Client: The target is competence protein ComFB from Gammaproteobacteria: MPMYEEIQNYYEQLVVERIRRLAAEGETPNSDDDYLEDVACVALNQLPARYVRHKVDLVFYMPSEERFQMMNAVEEAVKTAIEYVEQHRGTSRPNTYAG

The starting minibinder is: SEFMRELQRRFEEYERENPEDRGIVNIILFYLSPEQLEKLLKIFKAKRARRRARGERSPFSLEEIRRALREVSDDEEQIERIMREIEEFIEQ

Predicted structure:
């Protein structure tokens, strides 16, 4: 397999799952895929990278407090991202990167 | 949030009460959402209570773990990834 097979930013998995659940529960202003992807990008750009290669090894070395801190950070980043996307939809919604 | 703090307390309590499950629970924690994890911990806790009533302390079988994951996730690809990681962990 190529060199990127087991390298993942753990925050990507957490952000996608959080946004998907909020949309399914009707807690996002919009459930369109393009909107949700914009929210995901904004949220991820507010979070530090947390890359994992050997998920099992990293899980055993990460205390539960850090794991739950990451989950809290994702919750706040997604909330902020929704506010940002909503604030900027009426002023500039181009096909370009808004970042 | 209040939900996340309660979930953390439940997770830490489960690990203290069931140290034999630490490996599989930490693998599962990597893949599950907080809501899925809450449901799974309730299922695991109930299963361990029934086993203690029978005097049984053996590990959960792979089939038991898979069934529990299906109760909390509709994503079969997620379930298969988790099961693959658990199988690899057990074989170490």
């Amino acid at each position: 397999m190529p060199m990127y097979e087991e390298i993942q930013n753990y925050y990507e998995q957490l952000v996608v799952e959080r946004i998907r659940r909020l949309a399914a529960e009707g807690e996002t202003p919009n459930s369109d895929d393009d909107y949700l992807e914009d929210v995901a990008c904004v949220a991820l750009n507010q979070l530090p990278a947390r890359y994992v290669r050997h998920k099992v090894d990293l899980v055993f070395y990460m205390p539960s407090e850090e794991r739950f801190q990451m989950m809290n950070a994702v919750e706040e980043a997604v909330k902020t991202a929704i506010e940002y996307v909503e604030q900027h939809r009426g002023t500039s919604r181009p096909n370009t990167y808004a970042g | 949030s209040e939900f996340m703090r309660e979930l953390q307390r439940r997770f830490e309590e489960y690990e203290r009460e069931n140290p034999e499950d630490r490996g599989i629970v930490n693998i599962i924690l990597f893949y599950l959402s907080p809501e899925q994890l809450e449901k799974l911990l309730k299922i695991f806790k109930a299963k361990r209570a029934r086993r203690r009533a029978r005097g049984e302390r053996s590990p959960f079988s792979l089939e038991e773990i898979r069934r529990a994951l299906r109760e909390v996730s509709d994503d079969e690809e997620q379930i298969e990834r988790i099961m693959r990681e658990i199988e690899e962990f057990i074989e170490q």

Consultant: Every structure and outcome here is computed, so the verdicts reflect predictions and not measured affinities.

Client: Binder Pro34, in helix 3, rests against target Met71. What does Pro34Val do?

Consultant: Predicted affinity falls, and the starting design remains the current lead. No reliable binding arrangement emerges. Proline may help shape the start of this helix in a way valine cannot.

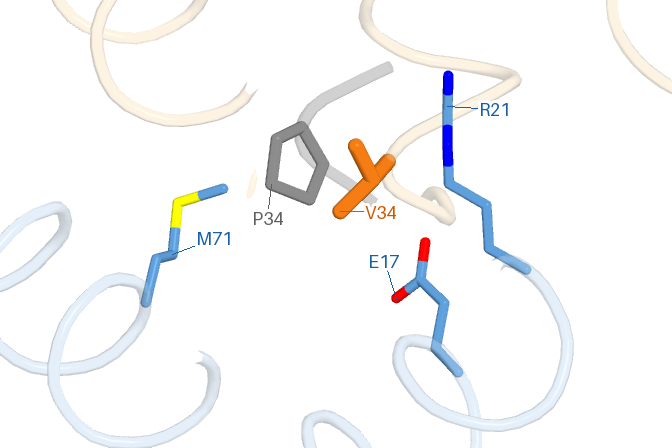
Pro34Val near target Glu17, Arg21 and Met71, with the old side chain gray, the new one orange and target residues blue. Dashes in these pictures mark polar contacts in a single prediction; the description keeps to bonds found in a majority of the models.

Client: Binder Leu29, in helix 2, touches target Arg67, Phe68 and Met71. What about Leu29Tyr?

Consultant: Predicted affinity is much higher, and this design becomes the current lead. The binder shifts, with tyrosine lying against Arg67 and Met71. Binder Gln8 gains a hydrogen bond to the backbone of target Ser64, while binder Leu7 and Phe11 leave target Phe68. A broad ring plausibly suits the flat arginine group and flexible methionine, though the shift itself may contribute.

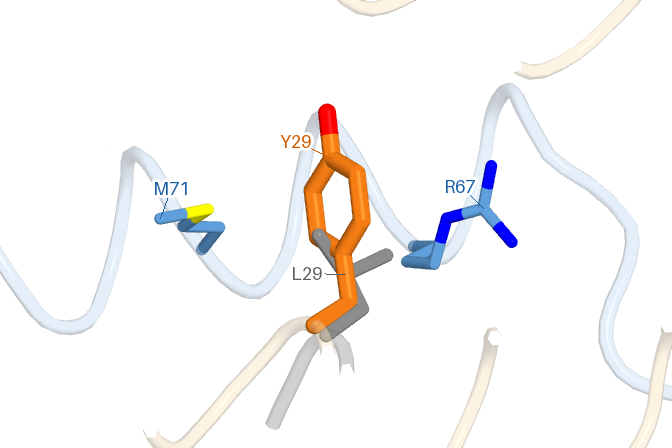
Leu29Tyr with target Arg67 and Met71, the old binder overlaid on the new pose.

Client: Ser33 sits in a binder loop, against target Arg21. How does Ser33Pro fare?

Consultant: It is predicted to be severely damaging, and leaves the binder's placement uncertain. A rigid proline directly before binder Pro34 may distort the turn into helix 3.

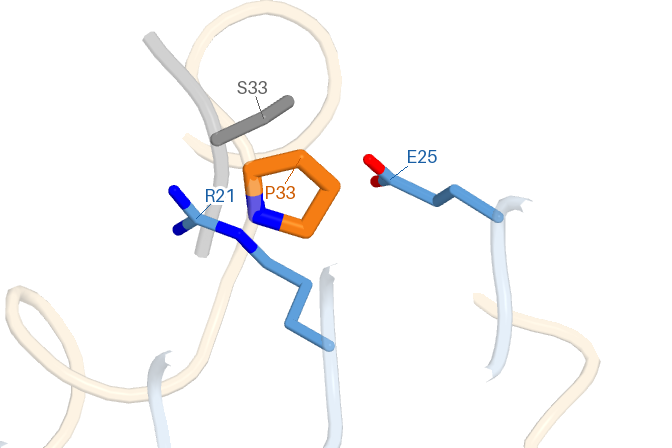
Ser33Pro beside target Arg21 and Glu25.

Client: Gly23 in binder helix 2 only grazes target Val59. And Gly23Ala?

Consultant: This replacement is expected to enhance affinity and joins Tyr29 in the current lead. Alanine also just grazes Val59, so contacts don't explain the gain. It may steady the helix, since alanine favors that shape more than glycine does.

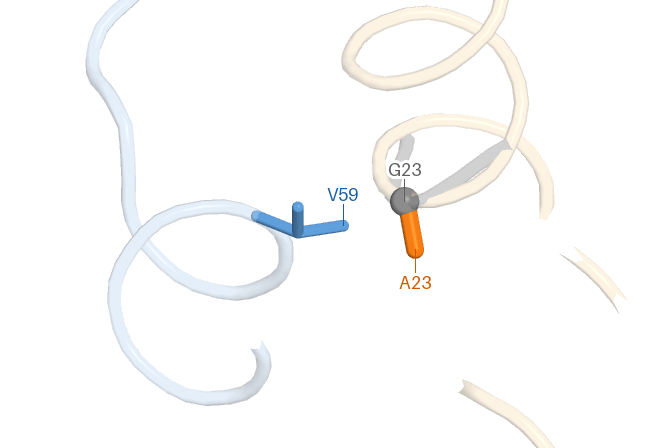
Gly23Ala beside target Val59.

Client: Glu15 in binder helix 1 forms a salt bridge with target Arg67. What happens with Glu15Asp?

Consultant: Predicted affinity is lower. The salt bridge survives, but binder Arg5 loses target Phe68 and binder Gln8 loses target Ser64. The shorter acid may pull helix 1 out of position to reach its partner.

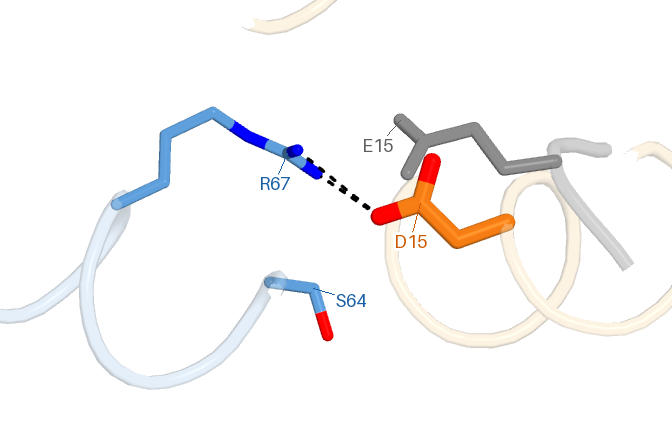
Glu15Asp with target Ser64 and Arg67.

Client: Binder Arg22, in helix 2, hydrogen-bonds to the backbone of target Met62. What about Arg22Leu?

Consultant: Predicted affinity falls sharply. Leucine merely brushes target Phe60 and Arg67, and binder Gln8 loses its hydrogen bond to Arg67. The exposed backbone here probably prefers a long polar partner.

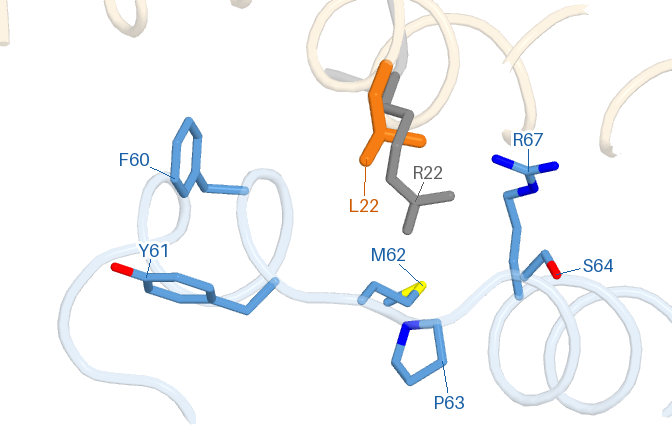
Arg22Leu near target Phe60, Met62 and Arg67.

Client: Leu37 in binder helix 3 has no consistent contact with the target. Does Leu37Phe matter?

Consultant: It is expected to reduce affinity greatly, and no dependable pose is found. Contacts offer no explanation, though the larger ring might disturb the binder's own packing.

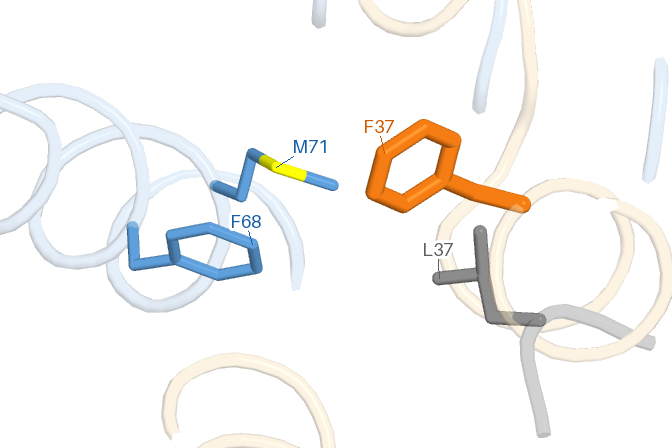
Leu37Phe near target Phe68 and Met71.

Client: Glu85 in binder helix 5 hydrogen-bonds to target Gln13. How does Glu85Ile do?

Consultant: Predicted affinity is far lower. Isoleucine hardly reaches Gln13 and cannot hydrogen-bond with it, and binder Phe89 loses target Phe60. New contacts elsewhere, such as binder Tyr31 with target Leu14, apparently fail to make up for the polar link.

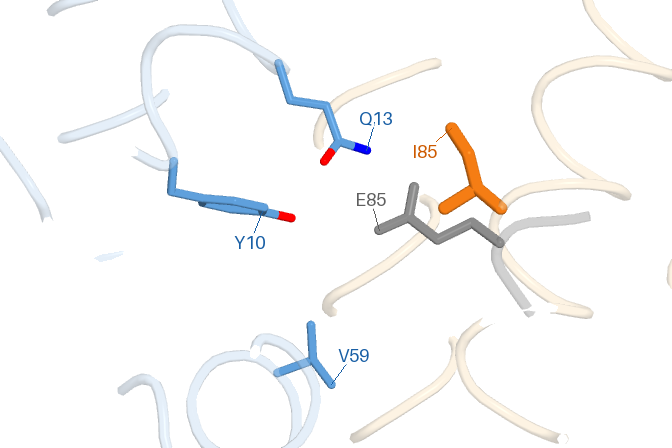
Glu85Ile with target Tyr10, Gln13 and Val59.

Client: Binder Phe89, also in helix 5, lies against target Val56, Val59 and Phe60. What about Phe89Gln?

Consultant: The replacement is predicted to be damaging. Glutamine touches target Lys55 and Val59 and hydrogen-bonds to the Val56 backbone, but gives up Phe60. This greasy patch seems better served by an aromatic ring than by an amide.

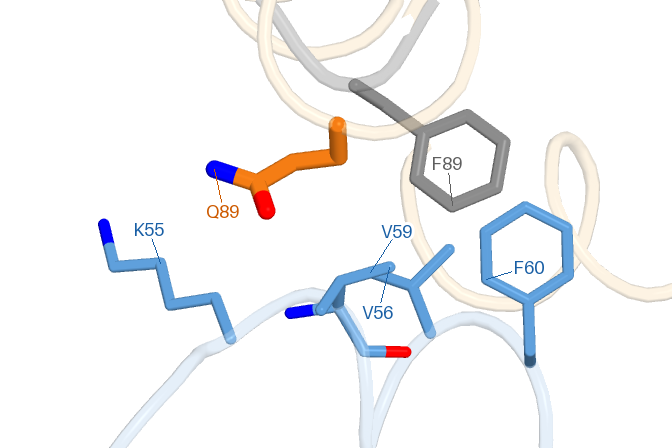
Phe89Gln with target Lys55, Val56, Val59 and Phe60.

Client: Phe30 in binder helix 2 contacts target Leu14, Met62, Arg67, Met70 and Met71. What does Phe30Val do?

Consultant: Predicted affinity rises, so the current lead now carries Ala23, Tyr29 and Val30. Valine sits against target Gln13, Leu14 and Glu17, while binder Met4, Leu7 and Phe11 gain contact with target Phe68. Removing the ring may relieve crowding beside binder Tyr29 and let helix 1 settle differently.

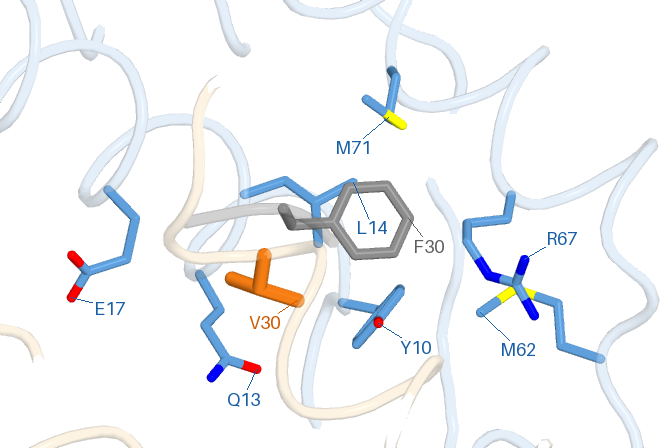
Phe30Val among target Gln13, Leu14, Glu17, Met62, Arg67 and Met71.

Client: Binder Asn26, in helix 2, touches target Val59 and Met62, and hydrogen-bonds to their backbones and to target Arg67. What about Asn26Trp?

Consultant: A large drop in affinity is predicted. Tryptophan contacts target Leu58, Val59, Met62 and Arg67 but makes none of asparagine's hydrogen bonds, and binder Tyr29 loses its bond to target Tyr10. Bulk seems a poor substitute for a compact polar fit.

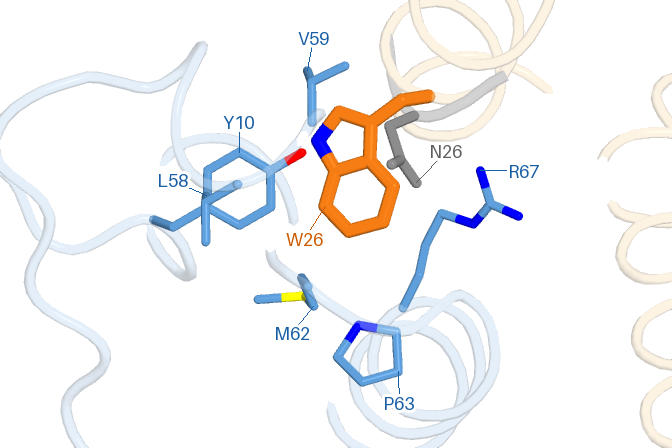
Asn26Trp with target Tyr10, Leu58, Val59, Met62 and Arg67.

Client: Binder Glu15 still pairs with target Arg67 in the current lead. And Glu15Ile?

Consultant: It is expected to reduce affinity. The salt bridge disappears, isoleucine only skims target Ser64, and binder Asn26 loses its hold on target Met62. Taken with the aspartate design, this suggests that both charge and reach matter.

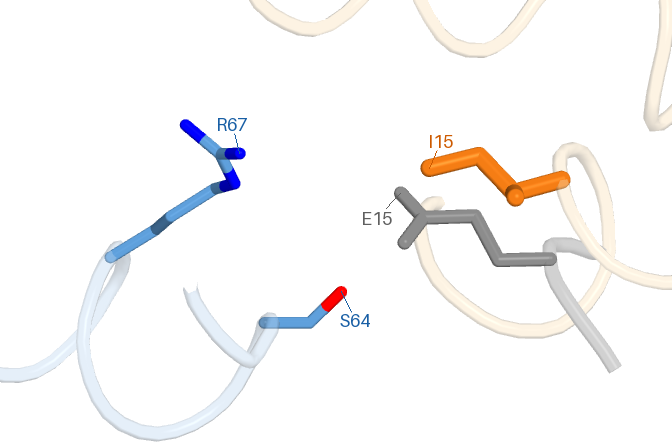
Glu15Ile with target Ser64 and Arg67.

Client: Binder Tyr29 now hydrogen-bonds to target Tyr10 and lies against target Met62, Arg67 and Met71. What happens with Tyr29Pro?

Consultant: Predicted affinity falls steeply. Proline touches target Phe68 and Met71, but the Tyr10 bond is gone, as is the salt bridge from binder Glu15. Besides removing the aromatic ring, proline probably strains helix 2.

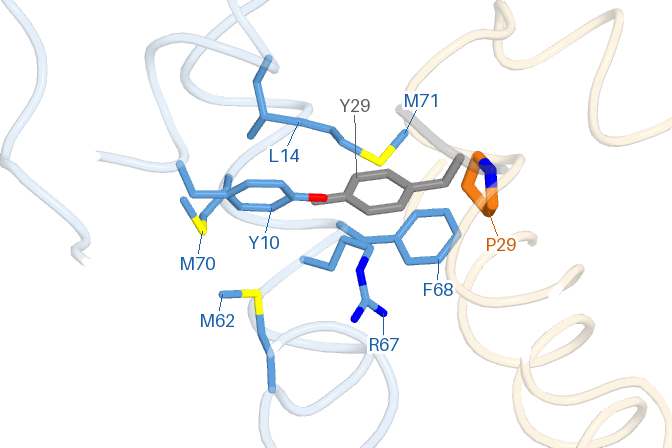
Tyr29Pro among target Tyr10, Met62, Arg67, Phe68 and Met71.

Client: Glu12 in binder helix 1 sits near the like charge of target Glu65. What about Glu12Arg?

Consultant: It is predicted to be tolerated, with affinity about unchanged, and the current lead keeps Glu12. Arginine does form a salt bridge with Glu65. The pair may be too exposed to water to add much.

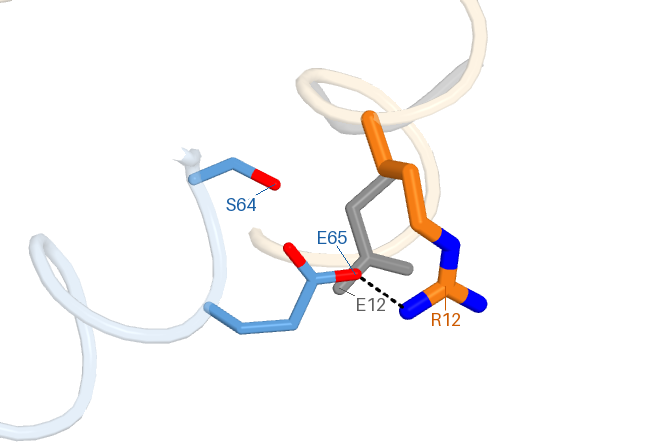
Glu12Arg with target Ser64 and Glu65.

Client: Gln36 in binder helix 3 makes glancing contact with target Arg21. How does Gln36Asn fare?

Consultant: Predicted affinity stays much the same, and the replacement is not carried forward. Asparagine has no lasting target contact, and binder Leu37 slips away from target Met71. Those contacts apparently contribute little.

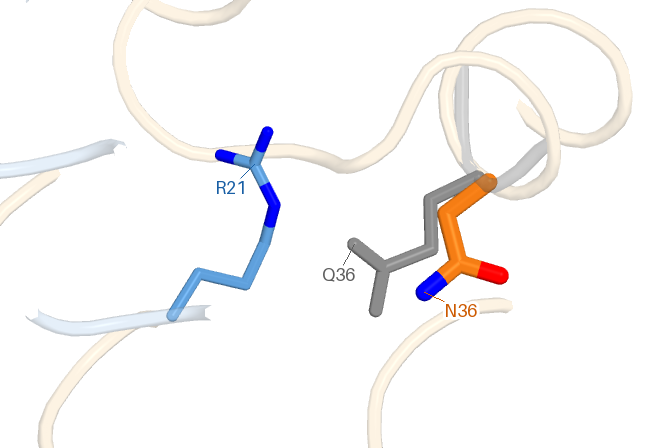
Gln36Asn beside target Arg21.

Client: Back at binder Tyr29, with its bond to target Tyr10 and its contacts with target Met62, Arg67 and Met71, what does Tyr29Lys do?

Consultant: Predicted affinity is much lower, with no trustworthy pose to inspect. Lysine would put a positive charge near Arg67 and between methionines, which likely suits the site far less than a ring.

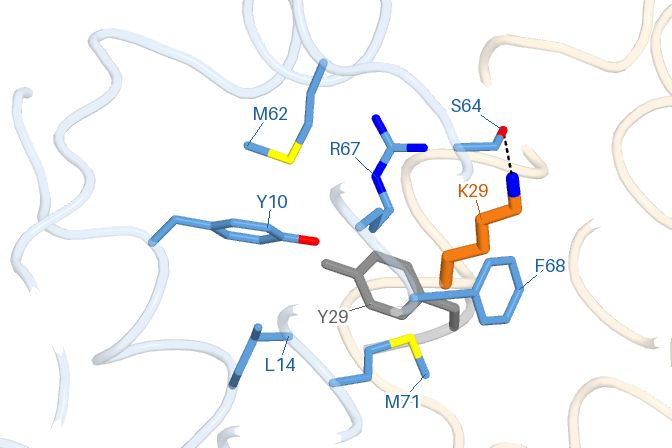
Tyr29Lys among target Tyr10, Met62, Arg67 and Met71.

Client: In the current lead, binder Glu85 hydrogen-bonds to target Gln13 and forms a salt bridge with target Lys55. What about Glu85Leu?

Consultant: This is predicted to be highly damaging. Leucine makes only faint contact with target Gln13 and Val56, and both polar links vanish. Isoleucine fared similarly, so the likely problem is lost polarity more than shape.

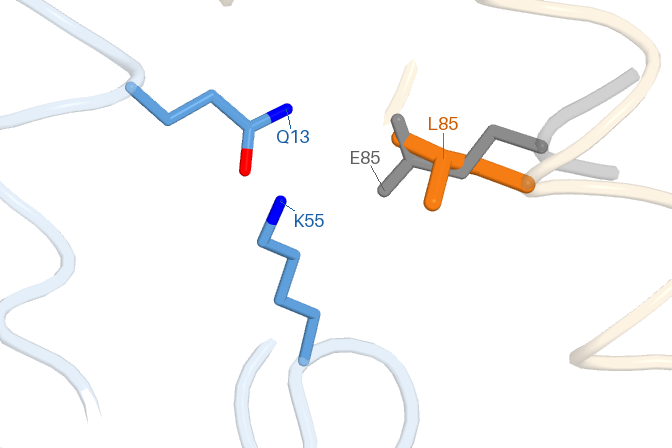
Glu85Leu with target Gln13 and Lys55.

Client: Binder Asn26 hydrogen-bonds to target Arg67 and the backbones of target Val59 and Met62. How does Asn26Phe do?

Consultant: Predicted affinity falls. The ring touches target Tyr10, Leu58, Val59, Met62 and Arg67 but supplies no hydrogen bonds, and binder Ile27 loses Val59. As with tryptophan, added surface seems not to repay the lost bonds.

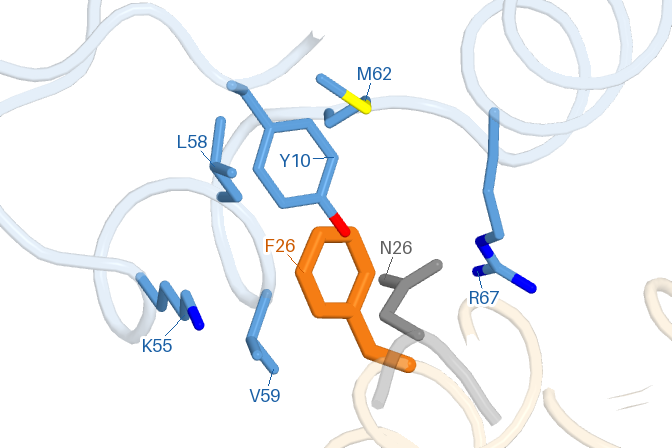
Asn26Phe with target Tyr10, Leu58, Val59, Met62 and Arg67.

Client: Leu7 in binder helix 1 rests on target Phe68. And Leu7Gly?

Consultant: It is expected to reduce affinity considerably. Glycine scarcely meets Phe68, and binder Met4 loses target Met71. The replacement strips away nonpolar cover and may also loosen the helix.

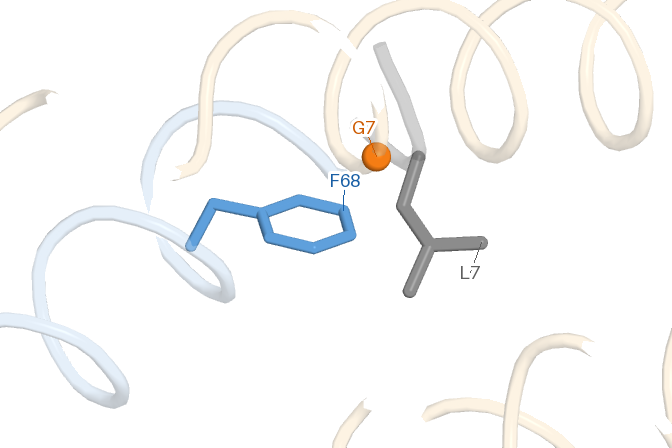
Leu7Gly beside target Phe68.

Client: Which design is best overall?

Consultant: The one combining Gly23Ala, Leu29Tyr and Phe30Val. Its predicted affinity is far higher than the starting design's, and its interface is modelled with confidence.

Its sequence is: SEFMRELQRRFEEYERENPEDRAIVNIIYVYLSPEQLEKLLKIFKAKRARRRARGERSPFSLEEIRRALREVSDDEEQIERIMREIEEFIEQ

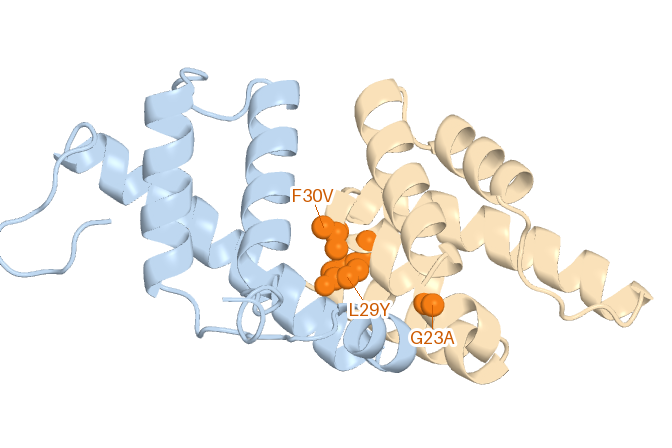
The final complex, with the target pale blue, the binder pale orange and side chains that differ from the start as orange spheres.

Client: So what does this target want from a binder?

Consultant: The predictions favor a helix 2 that combines hydrogen bonding with well-sized nonpolar groups. Binder Tyr29 lies against target Met62, Arg67 and Met71 and bonds to target Tyr10. Binder Asn26 offers a small amide to Arg67 and the target backbone at Val59 and Met62. Valine is preferred to phenylalanine at binder position 30, at least beside Tyr29, and alanine to glycine at 23.

On the flanks, they favor nonpolar cover from binder Leu7 on target Phe68, and from binder Phe89 on target Val56, Val59 and Phe60. They also favor long charged side chains on the binder: Glu15 for target Arg67, Glu85 for target Gln13 and Lys55, and arginine over leucine at 22. Binder positions 12 and 36 look more forgiving.

They weigh against trading the polar side chains at binder positions 15, 22, 26 and 85 for greasy ones, or shortening Glu15. Also best avoided in the binder are proline at 29 or 33, lysine at 29, glycine at 7, valine at 34, phenylalanine at 37 and glutamine at 89.